Client: The target is an EF-hand domain pair-containing protein from Trepomonas sp. PC1, possibly just one domain of it: MFQKPNYEQCQKVFAQLDQDNSKLLDINEVALAFKLLGVKLGYDELEGILQIVDQDGNNQLDIDEFMHMVYICQNTKQNDLALLLFLAADKDFSGLVDPSELHNIFIKMDAEISQQEANDLASKISGTKDGLINYEQFKEMLKEIMD

The starting minibinder is: SLEKFKERALKRLSKFEELVKNSPEGRELAKKAREAIENAKSPREAYEKVKEKEQEAVAKAKQKGEPLPFSFLLFGLFVAALYFIAKAAERENQ

Where do they meet?

Consultant: Binder helix 4 lies along a largely hydrophobic surface that includes target I49, I52, L81, F106, M109, I145 and M146. From helix 1, binder R8 and R12 reach the target's acidic E112 and D110. All structures and outcomes here come from computation and remain unverified by experiment.

Client: The first step pairs L19K with I85L. Binder L19 rests against target E47, G48 and Q51, and binder I85 against target D110. What happens?

Consultant: The result is a poorer predicted binder than the template, our best design so far. Its placement is uncertain, so contacts cannot tell us which swap is responsible.

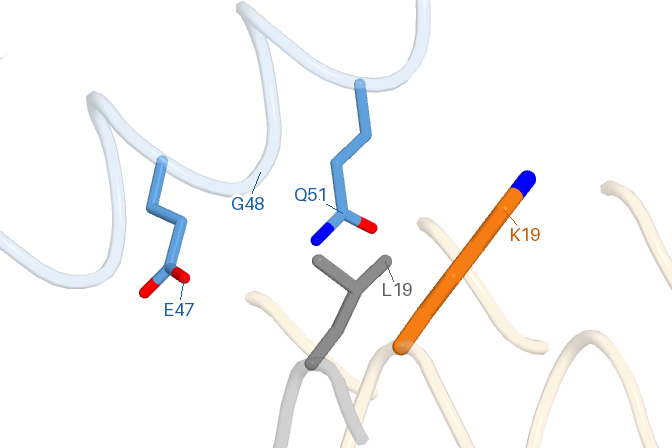
Binder L19K, with the old side chain gray and the new one orange, beside target E47, G48 and Q51 in blue. These views use one predicted model apiece and draw its polar contacts as dashes; the description keeps to bonds found in a majority of the models.

Client: What about F84I? Binder F84 sits among target F106, M109, A111 and I145.

Consultant: That is predicted to impair binding greatly. No reliable complex emerges, but the shorter, branched isoleucine probably cannot fill the space the ring occupies.

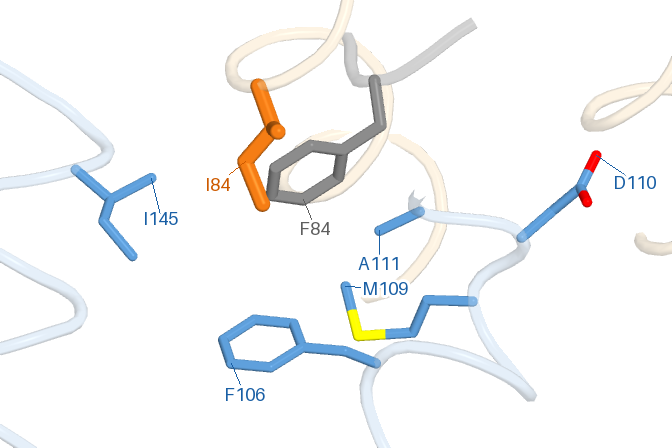
Binder F84I among target F106, M109, A111 and I145.

Client: And R12N, where the binder's arginine forms a salt bridge with target D110?

Consultant: It makes a far poorer predicted binder, with no settled position on the target. Asparagine is short and neutral, so losing the bridge is the likely cause.

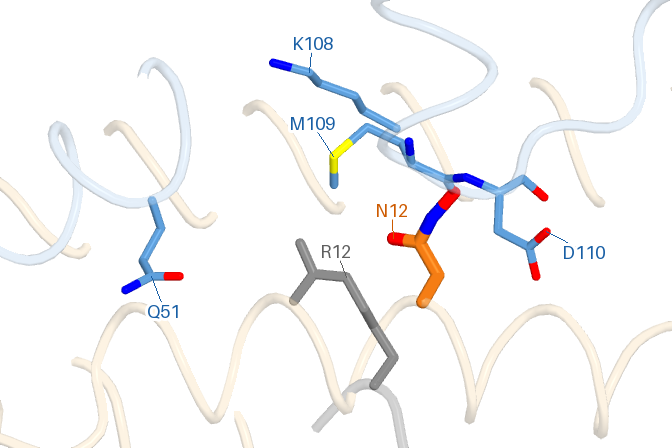
Binder R12N near target K108, M109 and D110.

Client: Suppose binder I85, which leans on target D110, changes alone, as I85M.

Consultant: This swap is predicted to impair binding. The new contacts are unclear; flexible methionine may fit less snugly than isoleucine.

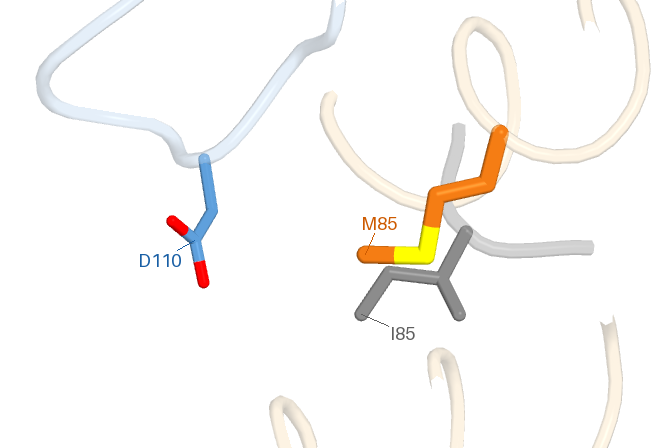
Binder I85M beside target D110.

Client: Next come K15N and F84L. Binder K15 has no regular partner, while F84 occupies the patch around target F106 and M109.

Consultant: Together they give a much poorer predicted binder that cannot be placed with confidence. Losing the ring is a plausible cause, as with F84I, but K15N may contribute.

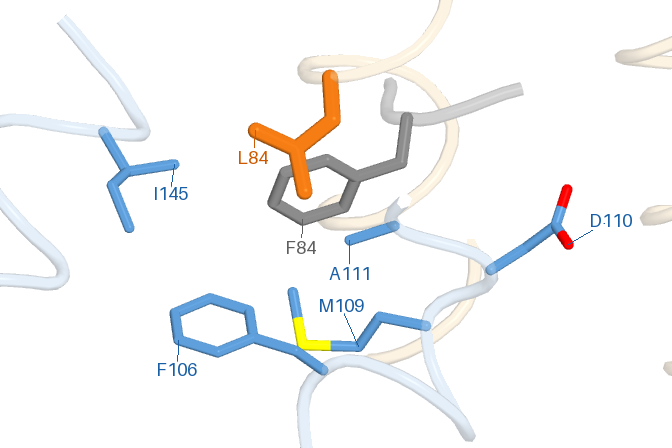
Binder F84L among target F106, M109, A111 and I145.

Client: How does A88L fare? That helix 4 alanine touches target E112.

Consultant: It is predicted to impair binding. There is no dependable arrangement to inspect, though a bulky, oily group may sit badly against glutamate.

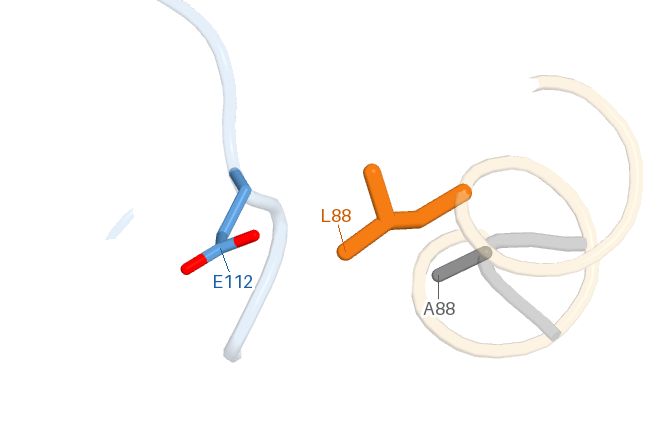
Binder A88L beside target E112.

Client: Take R8E with L77Q. Binder R8 pairs with target E112, and binder L77 contacts target I52 and L81.

Consultant: The pair is predicted to impair binding severely, leaving the docking unresolved. Glutamate could repel target E112, and glutamine puts a polar group on a hydrophobic surface. Either or both may matter.

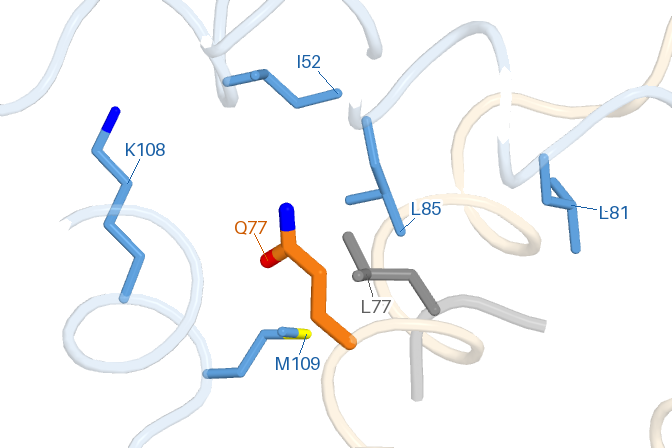
Binder L77Q near target I52, L81 and L85.

Client: What of G76I with Y83L? Binder G76 only grazes target L81. Binder Y83 hydrogen-bonds to the backbone of target I145 and lies against M146.

Consultant: This is a far poorer predicted binder, without a trustworthy bound structure. Isoleucine may crowd the space glycine leaves, or leucine may fit the target's tail badly; the step does not separate them.

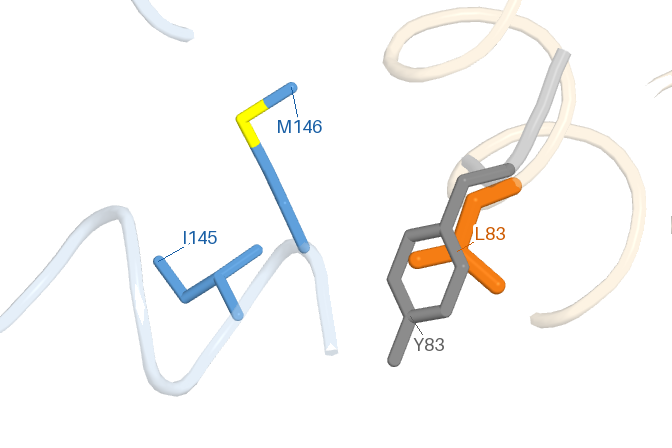
Binder Y83L beside target I145 and M146.

Client: And Y83M alone, replacing that same partner of target I145 and M146?

Consultant: Predicted binding is about unchanged, and the template stays. Methionine loses the hydrogen bond but touches target I145, while binder K51 gains a hydrogen bond to the backbone of target M146. The tyrosine hydroxyl appears dispensable.

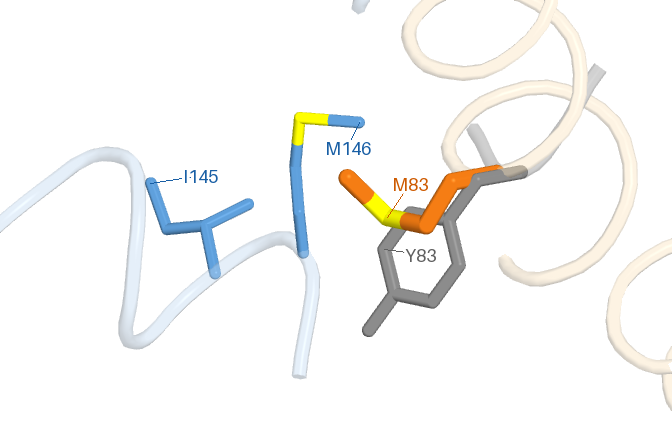
Binder Y83M beside target I145 and M146.

Client: Now K21R, in a binder loop, with K60E, in helix 3. Neither lysine keeps up any contact with the target.

Consultant: This is a better predicted binder, and both swaps enter the template. Binder R21 forms a salt bridge with target E47, while binder E60 has no steady partner. The bridge is the visible explanation, though neither swap is tested alone.

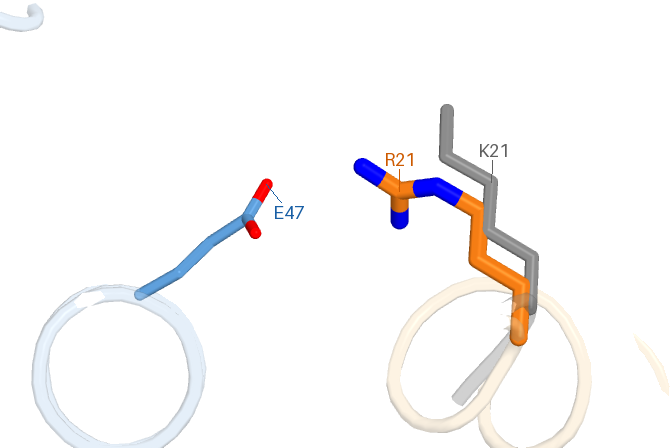
Binder K21R beside target E47.

Client: On this template, binder F84 touches target F106, M109, D110, A111 and I145. What does F84W do?

Consultant: It is predicted to impair binding. Tryptophan keeps the same neighbours, and binder L77 even gains target L81 and L85, so the contacts do not explain the loss. Perhaps the site suits the size and shape of phenylalanine particularly closely.

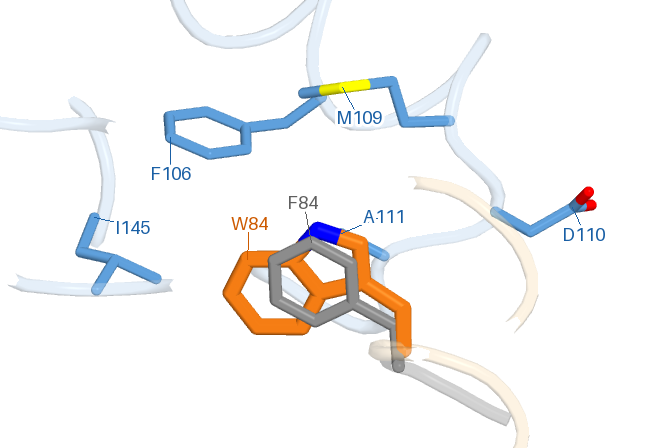
Binder F84W among target F106, M109, D110, A111 and I145.

Client: How about A80I? This helix 4 alanine meets target M109 and M146.

Consultant: The swap is predicted to improve binding and joins the template. Isoleucine keeps both partners and also reaches target L81, probably filling spare hydrophobic space.

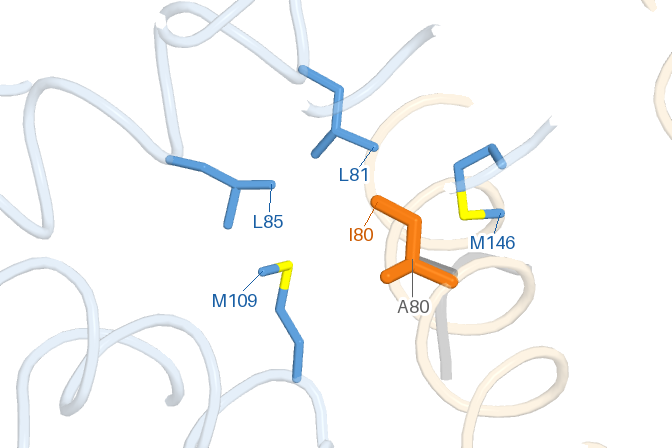
Binder A80I among target L81, M109 and M146.

Client: And L77Y? In the current template, binder L77 touches only target I52.

Consultant: That gives a far better predicted binder, which becomes the template. Tyrosine contacts target I52, L81 and L85 and hydrogen-bonds to the backbone of K108. Its ring likely covers the hydrophobic surface while its hydroxyl anchors it. Elsewhere, binder R8 gains a salt bridge to target D110, and binder I85 and A88 settle against target D110 and E112, respectively.

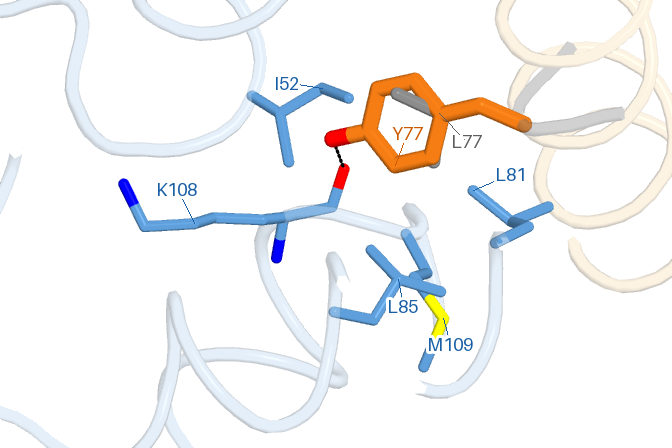
Binder L77Y among target I52, L81, L85 and K108.

Client: Consider L74A with I80L. Binder L74 lies over target G48, and binder I80 meets target L81, M109 and M146.

Consultant: They are predicted to impair binding sharply. Binder A74 loses steady contact, while L80 keeps the same partners. Binder F70 picks up target G48, but binder A81 and F84 lose target D110. Removing leucine may leave a hollow over the glycine, although the changed shape at position 80 could also count.

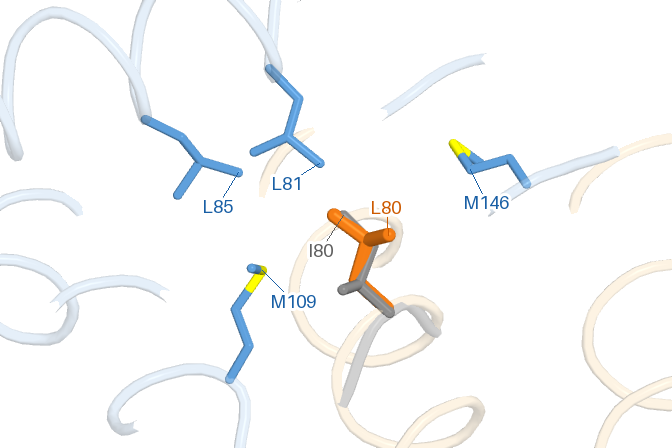
Binder I80L among target L81, M109 and M146.

Client: What follows from A81S, where the binder's alanine rests on target D110?

Consultant: It makes little difference to predicted binding, so alanine stays. Serine keeps the contact and adds a hydrogen bond to D110, which may only repay the cost of shedding water.

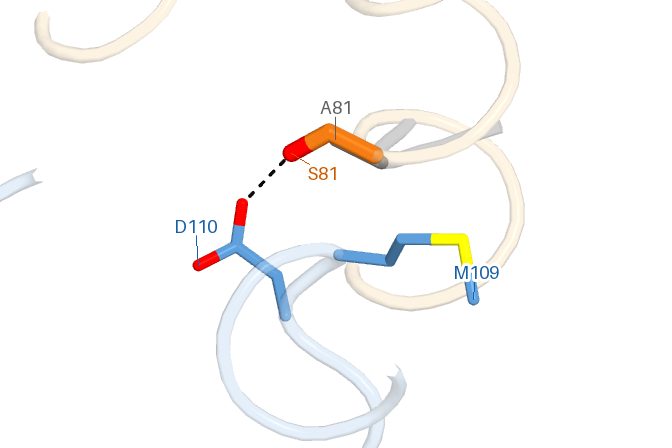
Binder A81S near target M109 and D110.

Client: What if I80A restores the alanine, removing the isoleucine that touches target L81, M109 and M146?

Consultant: It is a comparable predicted binder, and the template keeps I80. Alanine retains only target M146. Binder Y47 loses target M146 and binder A81 loses target D110, but binder Y77 and A81 both gain target M109. With tyrosine covering nearby surface, the bulk that helped earlier may be redundant.

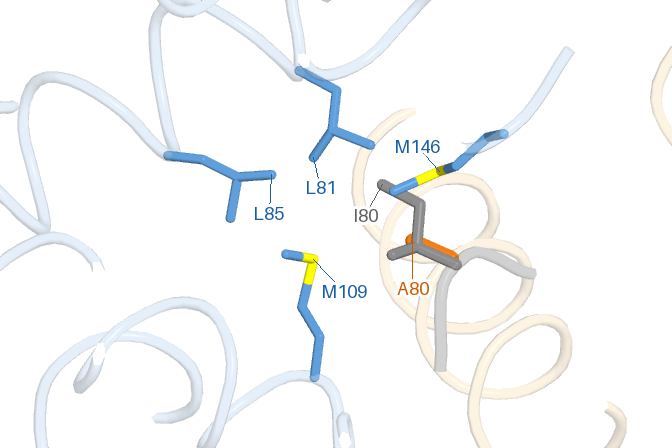
Binder I80A among target L81, M109 and M146.

Client: Which design comes out best overall?

Consultant: The one carrying K21R, K60E, L77Y and A80I, a far better predicted binder than the start, with a confidently modelled interface: SLEKFKERALKRLSKFEELVRNSPEGRELAKKAREAIENAKSPREAYEKVKEKEQEAVAEAKQKGEPLPFSFLLFGYFVIALYFIAKAAERENQ

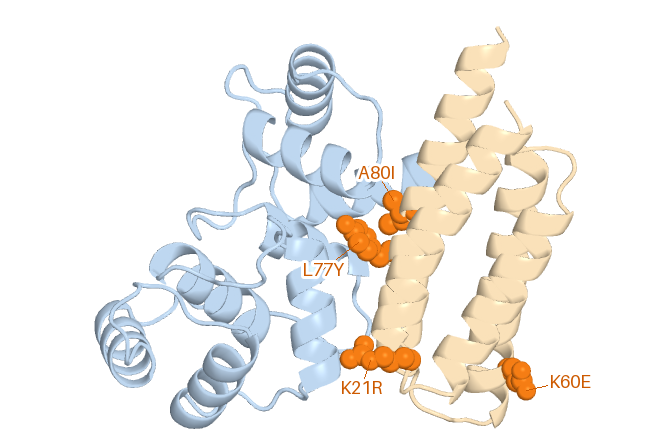
The final complex, with the target pale blue, the binder pale orange and the side chains changed from the start as orange spheres.

Client: So what does this target want from a binder?

Consultant: The predictions favor a closely fitted hydrophobic face on binder helix 4. Tyrosine at 77 spans target I52, L81 and L85 and bonds to the K108 backbone. Phenylalanine at binder position 84 suits the target's F106 and M109 patch better than isoleucine or tryptophan does. Binder position 80 takes isoleucine or alanine once Y77 is present, 81 takes alanine or serine, and 83 tolerates methionine in the starting design.

Around that face, they favor binder arginines at 8, 12 and 21, facing target E112, D110 and E47, with the clearest evidence for R12. They argue against removing that charge, replacing binder F84 or I85, or putting leucine at 88. Keeping binder L19, L74 and G76, and avoiding glutamate at 8 or glutamine at 77, also looks prudent, though that evidence comes only from paired swaps.